Side-chain choices in an antibody against a DEP domain

The starting design was an antibody Fv seated against helices and loops of its target, the DEP domain of mouse phosphatidylinositol 3,4,5-trisphosphate-dependent Rac exchanger 1 protein. Every structure and binding effect described here was predicted by computation, not measured.

Target sequence: MSKKVNLIKDRRRKLSTVPKCFLGNEFVAWLLEIGEISKTEEGVNLGQALLENGIIHHVSDKHQFKNEQVMYRFRY

Starting design: VH: QVQLVQSGAEVKKPGASVKVSCKAFGYKFTGSIIHWVRQAPGQGLEWVGWIIPVFDETRYAQKFQGRVTMTRDTSISTAYMELSRLRSDDTAVYYCARYGSQSEPDGPSWGQGTMVTVSS VL: DIQMTQSPSSVSASVGDRVTIACQASQYISNSLNWYQQRPGKAPQLLIYKASTLYSGVPSRFSGSGSGTDFTLTINSLQPEDFATYYCQQSYSPSHTFGGGTKLEIK

Modelled complex:
């Protein structure tokens, strides 16, 4: 899983730092860039599957996986 | 249409290993998660683990830690499950299941199952 | 791993009956609870996810409820094709767990 290191980083959100997170749109863009998917829909479906299987979660909770600037974190 | 095709039935002796394959058709293999689930004759479903093909990352049920290895070959859209140090209570049908998202029209898709029999 | 306890282990019912199957988690799992149906000799099929959301194509006589640790699958007006084994499964933890199953038999 070496290439997701650039995706996962600490991010500023208002007056706090959100540690070890990634953005939904950057996740999908990264998968497209490395050639592992061919359309955004495939990346959104994978992100949603990771959510539904308890592998990632929305850092503020409650959102579906979206190809937007929404923050997610792996549950480890 | 999504289809998962598993390798054929296996008969093994205690102490051996078995490797079951699961070839995916009809979807982007790297855009989903592959689960392995087994079912002993007349018994319930038992989750063995999952692999995320795009990341080559795995998670195993604690019961199988140290005996199971899940791998994949993305060039042929195939996932593998290897179970070592087999014993008679490993006799079961082993299913692979594709998980893209529950909101997809195809939802979770299951392979046909692979019977693994462990006997002296 | 989170333990999932289903009850009853089997139930006998007639066509047209209402049947309720319970599933209890050993710890909090929010609404991350799925229900599967398995007919003899077949692979399982998803019925309900997120505790209460019907999967596409599932008849409305199936419903799910619950949150936290206690969950229920209800089948209203039982049909002949509903005689099968039902499993709950938690996906709250990255390490998933199935319940022991409930076999629904014709009376």
């Amino acid at each position: 899983m070496s290439k997701k290191v650039n995706l996962i980083k600490d991010r500023r959100r208002k007056l706090s730092t959100v540690p070890k997170c990634f953005l939904g749109n950057e996740f999908v863009a990264w998968l497209l860039e490395i050639g592992e998917i061919s359309k955004t829909e495939e990346g959104v479906n994978l992100g949603q599957a990771l959510l539904e299987n308890g592998i990632i979660h929305h850092v503020s909770d409650k959102h579906q996986f979206k190809n937007e600037q929404v923050m997610y974190r792996f549950r480890y | 249409q999504v289809q998962l095709v598993q390798s054929g039935a296996e008969v093994k002796k205690p102490g051996a290993s078995v490797k079951v394959s699961c070839k995916a058709f009809g979807y982007k293999f790297t855009g989903s998660i592959i689960h392995w689930v087994r079912q002993a004759p007349g018994q319930g479903l038992e989750w063995v683990g999952w692999i995320i093909p795009v990341f080559d990352e795995t998670r195993y049920a604690q019961k199988f830690q140290g005996r199971v290895t899940m791998t994949r070959d993305t060039s042929i859209s195939t996932a593998y499950m290897e179970l070592s140090r087999l014993r008679s209570d490993d006799t079961a049908v082993y299913y692979c299941a594709r998980y893209g998202s529950q909101s997809e029209p195809d939802g979770p898709s299951w392979g046909q199952g692979t019977m693994v029999t462990v006997s002296s | 791993d989170i333990q999932m306890t289903q009850s009853p282990s089997s139930v006998s019912a007639s066509v047209g009956d209402r049947v309720t199957i319970a599933c209890q988690a050993s710890q909090y799992i929010s609404n991350s609870l799925n229900w599967y149906q398995q007919r003899p000799g077949k692979a399982p099929q998803l019925l309900i996810y997120k505790a209460s959301t019907l999967y596409s194509g599932v008849p409305s006589r199936f419903s799910g409820s619950g949150s936290g640790t206690d969950f229920t699958l209800t089948i209203n007006s039982l049909q002949p094709e509903d005689f099968a084994t039902y499993y709950c499964q938690q996906s709250y933890s990255p390490s998933h767990t199935f319940g022991g199953g409930t076999k629904l038999e014709i009376k």

With each chain numbered sequentially, heavy-chain I33, W50 and I52 covered a nonpolar patch at target A49, L50 and I55, while heavy-chain F55 lay against target F27, W30 and F74. Heavy-chain H35 and the third loops of both chains hydrogen-bonded to target E52, N53 and G54. Each new design was made from, and compared with, the best so far, called the parent.

The first design combined heavy-chain K28Q and Q102N with light-chain K50Q, and predicted binding was about the same. Both heavy-chain positions kept their contacts, 28 with target E42 and 102 with target E52. The hydrogen bond from position 102 used its backbone, which may explain why a shorter side chain served.

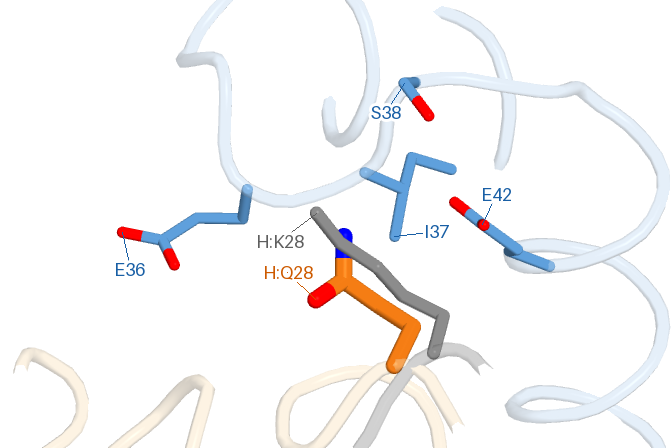
Heavy-chain K28Q near target E36 and E42, with the old side chain gray, the new one orange and target residues blue. Throughout, dashed lines are the polar contacts of just the one model drawn; the description keeps to bonds found in a majority of the models.

Heavy-chain I52F, R59I and S101R left predicted affinity essentially unchanged. The phenylalanine kept target L50 and traded I55 for L46, the isoleucine settled against target Y76, and the arginine reached further than serine to hydrogen-bond with target N45 and Q64. Extra contacts did not add up to an advantage.

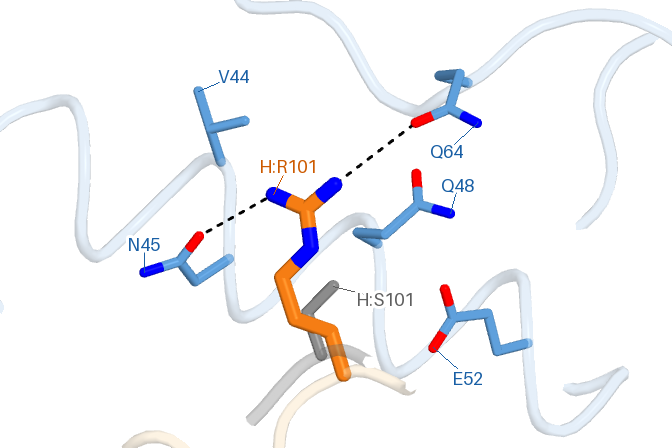
Heavy-chain S101R with target N45, Q48 and Q64.

With heavy-chain K28Y, T30H and F55Y, the predicted effect was neutral. Heavy-chain Y28 added a hydrogen bond to target N45, and H30 bonded to the side chain of target E36 instead of its backbone. Heavy-chain Y55 stayed against target F27 and W30, suggesting that either aromatic ring suited that surface.

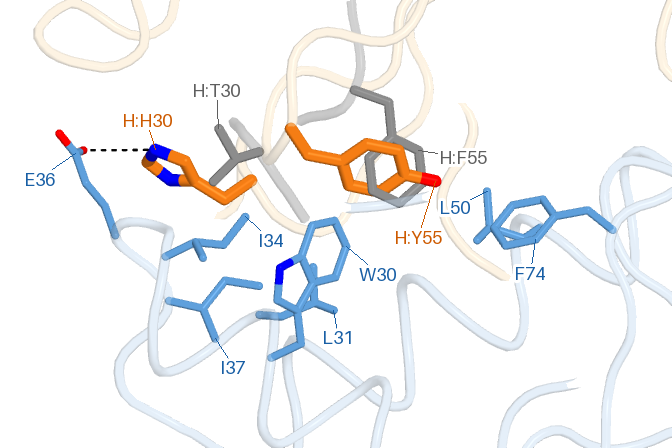
Heavy-chain F55Y and T30H with target W30, L31 and E36.

Heavy-chain S103K and E104Q with light-chain P94T came out level with the parent. The lysine reached target Q48 and Q64, where serine had held no stable contact. Possibly offsetting this, the glutamine lost the hydrogen bond to target N45, and the threonine only grazed target G54, on which proline had rested.

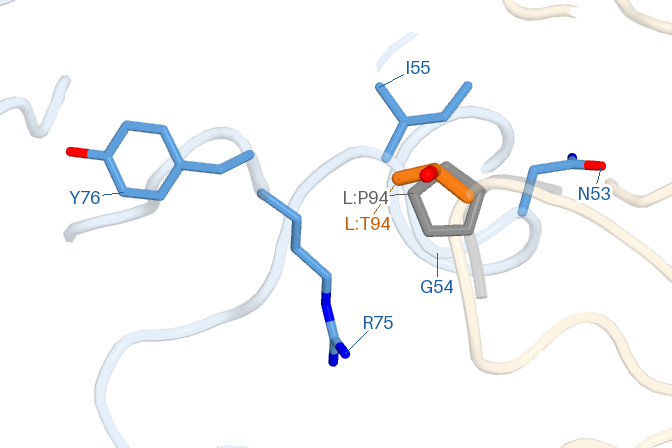
Light-chain P94T beside target G54, I55 and R75.

Heavy-chain G31L and light-chain N31D made predicted binding far stronger, and this design became the parent. Glycine had scarcely reached the target, whereas leucine lay against target I37 and E42, plausibly filling empty space with nonpolar surface. The aspartate formed a hydrogen bond to target H63 that asparagine had not. The two replacements came together, so their contributions could not be separated.

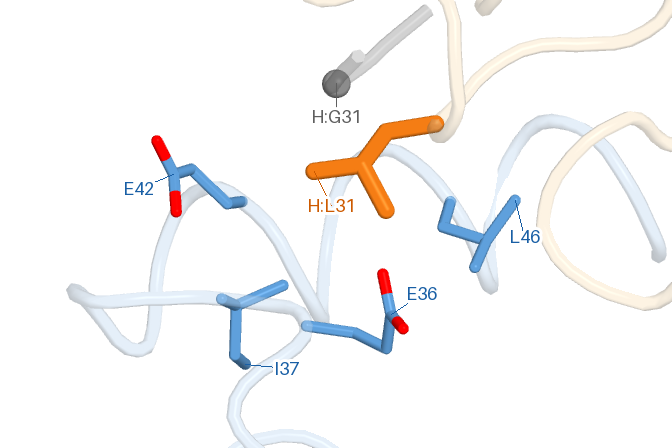
Heavy-chain G31L with target I37, E42 and L46.

Heavy-chain W50L and F55L with light-chain D31N lowered predicted affinity. Heavy-chain L50 still met target I55, but L55 held only target W30 and F74, where the ring had spanned L15, F27, W30, L31 and L46. The bond to target H63 also vanished, and the antibody shifted. Either loss could have contributed.

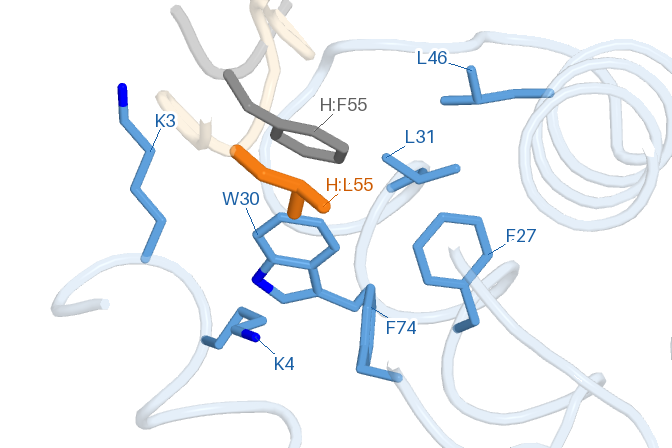
Heavy-chain F55L among target F27, W30, L31 and F74.

A design with heavy-chain Y99F and light-chain S93E and H96Q was slightly superior by the score and was carried forward. The glutamate turned a marginal contact into a salt bridge with positively charged target R75, a possible source of the gain. The glutamine preserved histidine's bond to the backbone of target N53, and heavy-chain position 99 made little contact with either ring.

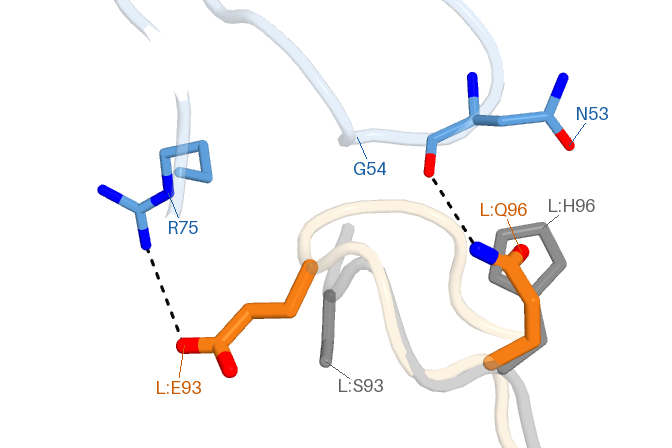
Light-chain S93E and H96Q with target N53, G54 and R75.

Heavy-chain K28N, Q102Y and S103N had a slightly positive predicted effect, giving a new parent. The tyrosine leaned on target E52 in place of a backbone hydrogen bond, while the asparagines gave up a salt bridge to target E42 and bonds to E52. Heavy-chain I33 gained target I55, and the heavy-chain F99 backbone bonded to target N53. This mixed exchange did not clearly explain the improvement.

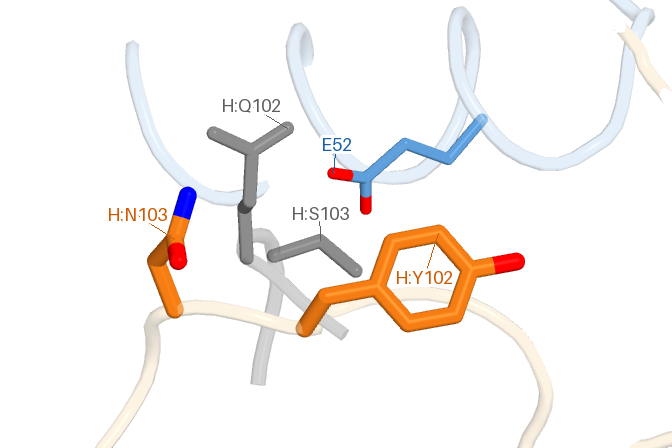
Heavy-chain S103N and Q102Y near target E52, with the old binder laid onto the new pose.

After heavy-chain I33Y, F55V and E104Q, predicted binding was far weaker. The antibody sat differently: tyrosine reached target R75 and Y76, abandoning isoleucine's contacts with A49, L50 and N53. Valine lost the ring's hold around target W30, and glutamine left target N45. Too much bulk at one site and too little at another may have displaced the interface.

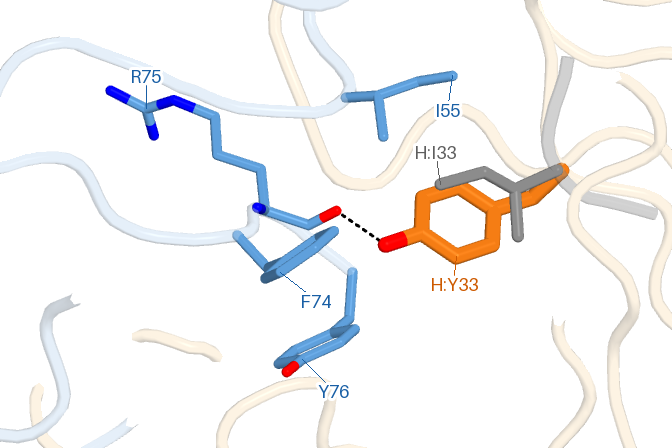
Heavy-chain I33Y with target I55, R75 and Y76, the old binder superimposed on the new pose.

The predicted effect of heavy-chain V54P and G100P was negative. Heavy-chain P54 added target W30 and I34 to valine's contact with E36, and P100 engaged target E52 and N53 more closely than glycine had. However, heavy-chain I33 and F55 both lost contacts, perhaps because the prolines constrained the loops unfavorably.

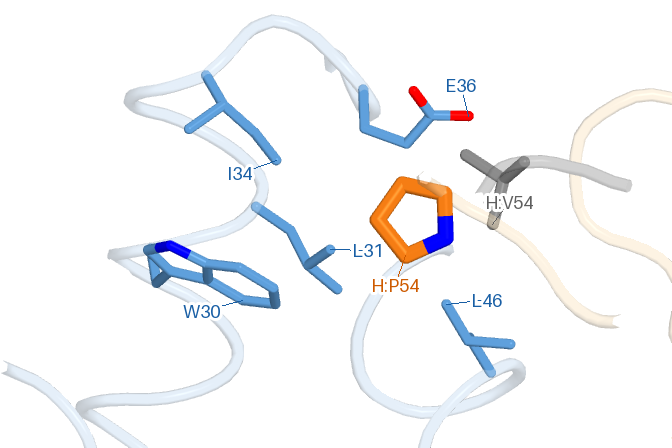
Heavy-chain V54P beside target W30, I34 and E36.

Pairing heavy-chain I52E with light-chain P94Q gave much lower predicted affinity. In the parent, the isoleucine lay near target L15, L50 and I55, and the proline rested on target G54, I55 and R75. A charge in those nonpolar surroundings could be costly, but the new complex could not be placed reliably, so its contacts offered no explanation.

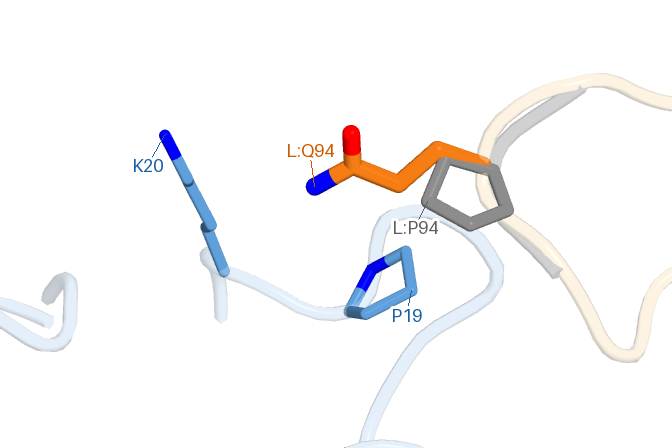
Light-chain P94Q with target P19 and K20, the old binder overlaid on the new pose.

Heavy-chain V54Y with light-chain D31N and P94L was far inferior by the score. Tyrosine spread from target E36 onto L31, I37 and L46, while heavy-chain L31 lost target I37. Light-chain L94 exchanged target G54 and R75 for Y76, and light-chain S91 lost its bond to target E52. The asparagine kept the bond to target H63 this time, so crowding by the larger side chains was a plausible cause.

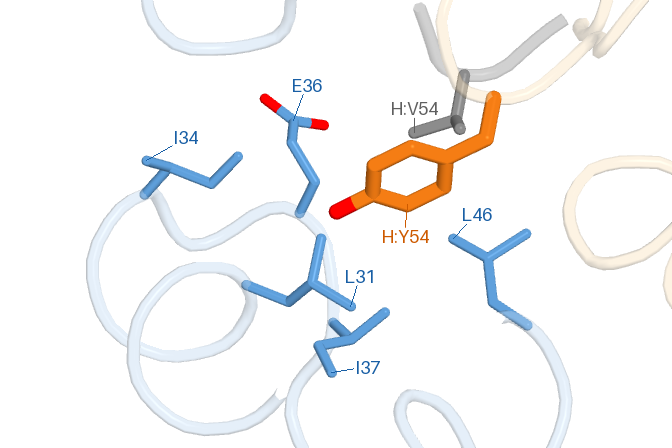
Heavy-chain V54Y among target L31, E36, I37 and L46.

Heavy-chain I52L with light-chain S32N and P94S made no appreciable difference to predicted binding. The first two positions remained at or beyond the edge of contact. Light-chain S94 kept target I55 and made a backbone bond to target G54, suggesting that a small residue could stand in for proline.

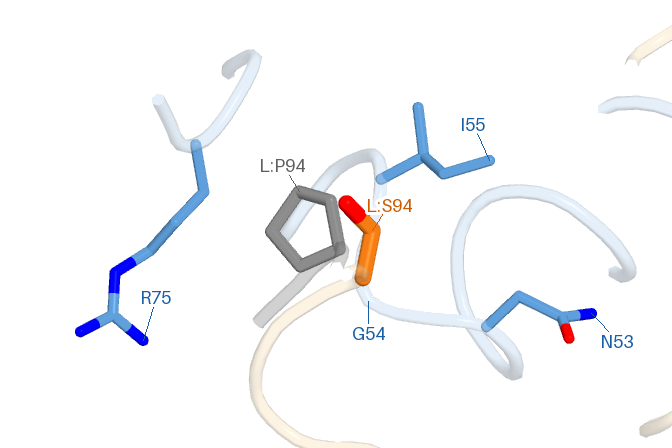
Light-chain P94S with target G54, I55 and R75.

For heavy-chain F55I and Y102W with light-chain D31T, predicted affinity was much lower. Isoleucine met target R13 and L15 but left W30, L31 and L46, and threonine lost the bond to target H63. Tryptophan added hydrogen bonds to target E52, apparently too little to compensate.

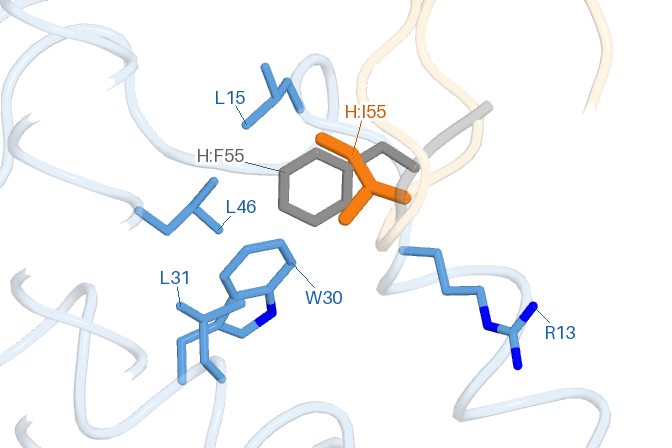
Heavy-chain F55I with target R13, L15, W30 and L46.

Light-chain D31H, K50N and Q96Y weakened predicted binding. Histidine lost aspartate's bond to target H63, although asparagine touched that residue as lysine had. Tyrosine bonded to the side chain of target N53 instead of its backbone, and light-chain S91 lost its bond to target E52, hinting that the ring disturbed its neighbors.

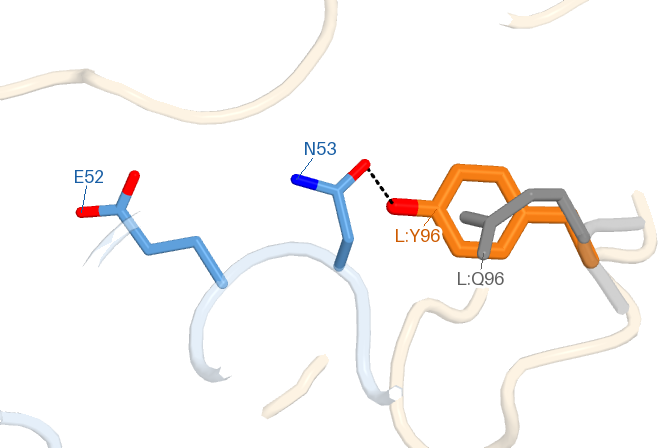
Light-chain Q96Y beside target E52 and N53.

Heavy-chain L31K and I33T had a strongly negative predicted effect. Lysine kept target I37 and bonded to the E36 backbone but left E42. Threonine hydrogen-bonded to target N53, giving up isoleucine's coverage of A49, L50 and I55. The new polar bonds probably could not repay the lost nonpolar burial.

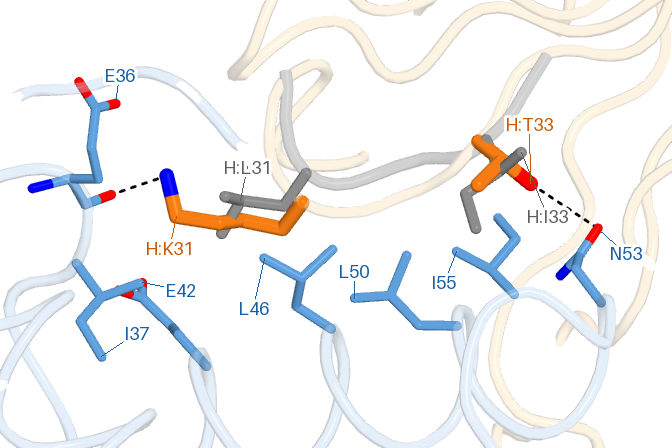
Heavy-chain I33T and L31K with target E36, I37, L50 and N53.

With heavy-chain W50F and Y102K, predicted affinity held about steady, and the parent was retained. The smaller ring still covered target I55. Lysine traded tyrosine's packing against target E52 for a backbone bond to it and contact with target Q48, apparently a fair exchange.

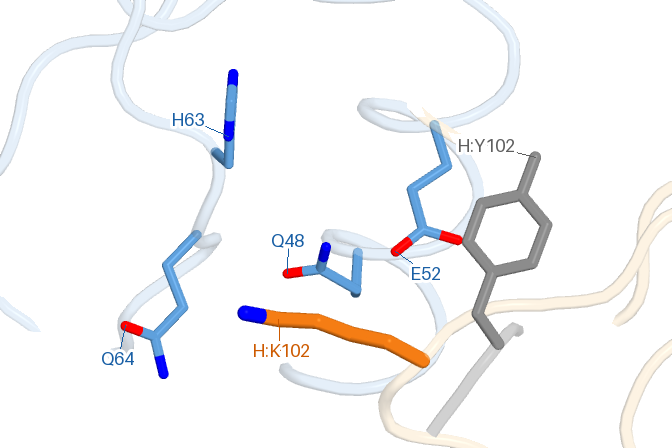
Heavy-chain Y102K near target Q48 and E52.

Heavy-chain L31R with light-chain K50N and Q96W was inferior by the score. Arginine replaced leucine's packing with a salt bridge to target E42 and a bond to the E36 backbone. The light-chain replacements kept their partners, target H63 and N53, but heavy-chain I33 lost target L50 and I55. Here too, reduced nonpolar contact may have outweighed the polar gains.

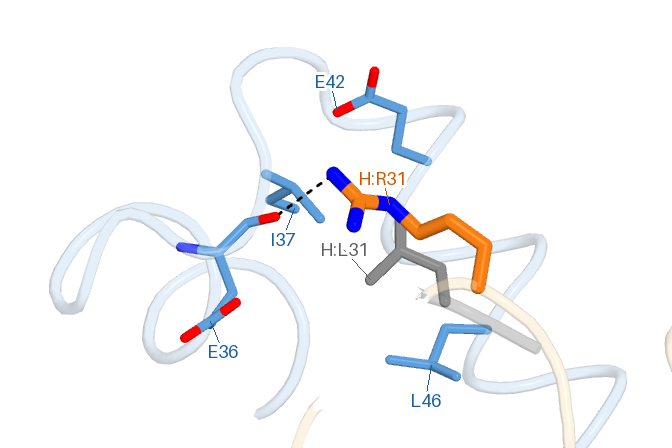
Heavy-chain L31R with target E36, I37 and E42.

The best design overall carried heavy-chain K28N, G31L, Y99F, Q102Y and S103N with light-chain N31D, S93E and H96Q. Its predicted binding was far stronger than that of the start, and its interface was modelled with confidence, although the salt bridge from light-chain E93 was not among its main contacts.

Final design: VH: QVQLVQSGAEVKKPGASVKVSCKAFGYNFTLSIIHWVRQAPGQGLEWVGWIIPVFDETRYAQKFQGRVTMTRDTSISTAYMELSRLRSDDTAVYYCARFGSYNEPDGPSWGQGTMVTVSS VL: DIQMTQSPSSVSASVGDRVTIACQASQYISDSLNWYQQRPGKAPQLLIYKASTLYSGVPSRFSGSGSGTDFTLTINSLQPEDFATYYCQQSYEPSQTFGGGTKLEIK

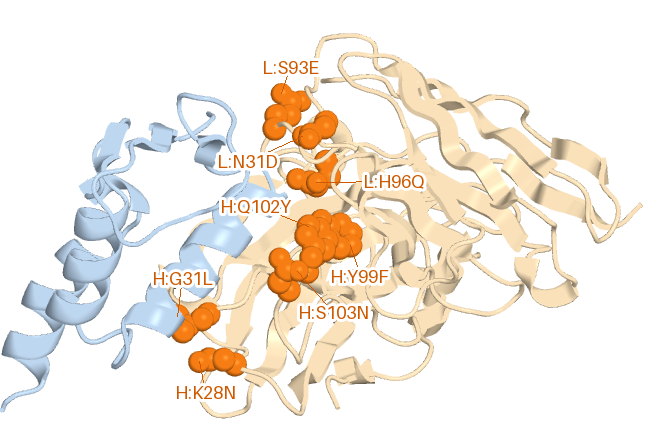
The whole final complex, with the target pale blue, the binder pale orange and side chains that differ from the start as orange spheres.

Because replacements always came in groups, the preferences at single positions remained inferences. The predictions favored nonpolar heavy-chain anchors: leucine at 31 against target I37 and E42, isoleucine at 33 over target A49, L50 and I55, and an aromatic ring at 55 against target W30 and nearby leucines. On the light chain they favored aspartate at 31 facing target H63, and a compact residue at 94 near target G54. Hydrogen bonds to target E52, N53 and G54, including those from heavy-chain H35 and light-chain S91 and Q96, completed the interface, while heavy-chain 28 and 102 accepted varied side chains.

The predictions disfavored designs with a charge at heavy-chain 31 or 52, tyrosine or threonine at 33, an aliphatic residue at 55, proline or tyrosine at 54, or proline at 100. They also disfavored those with leucine or glutamine at light-chain 94, or tyrosine or tryptophan at 96. Above all, they favored preserving the nonpolar anchors over trading them for extra hydrogen bonds or salt bridges.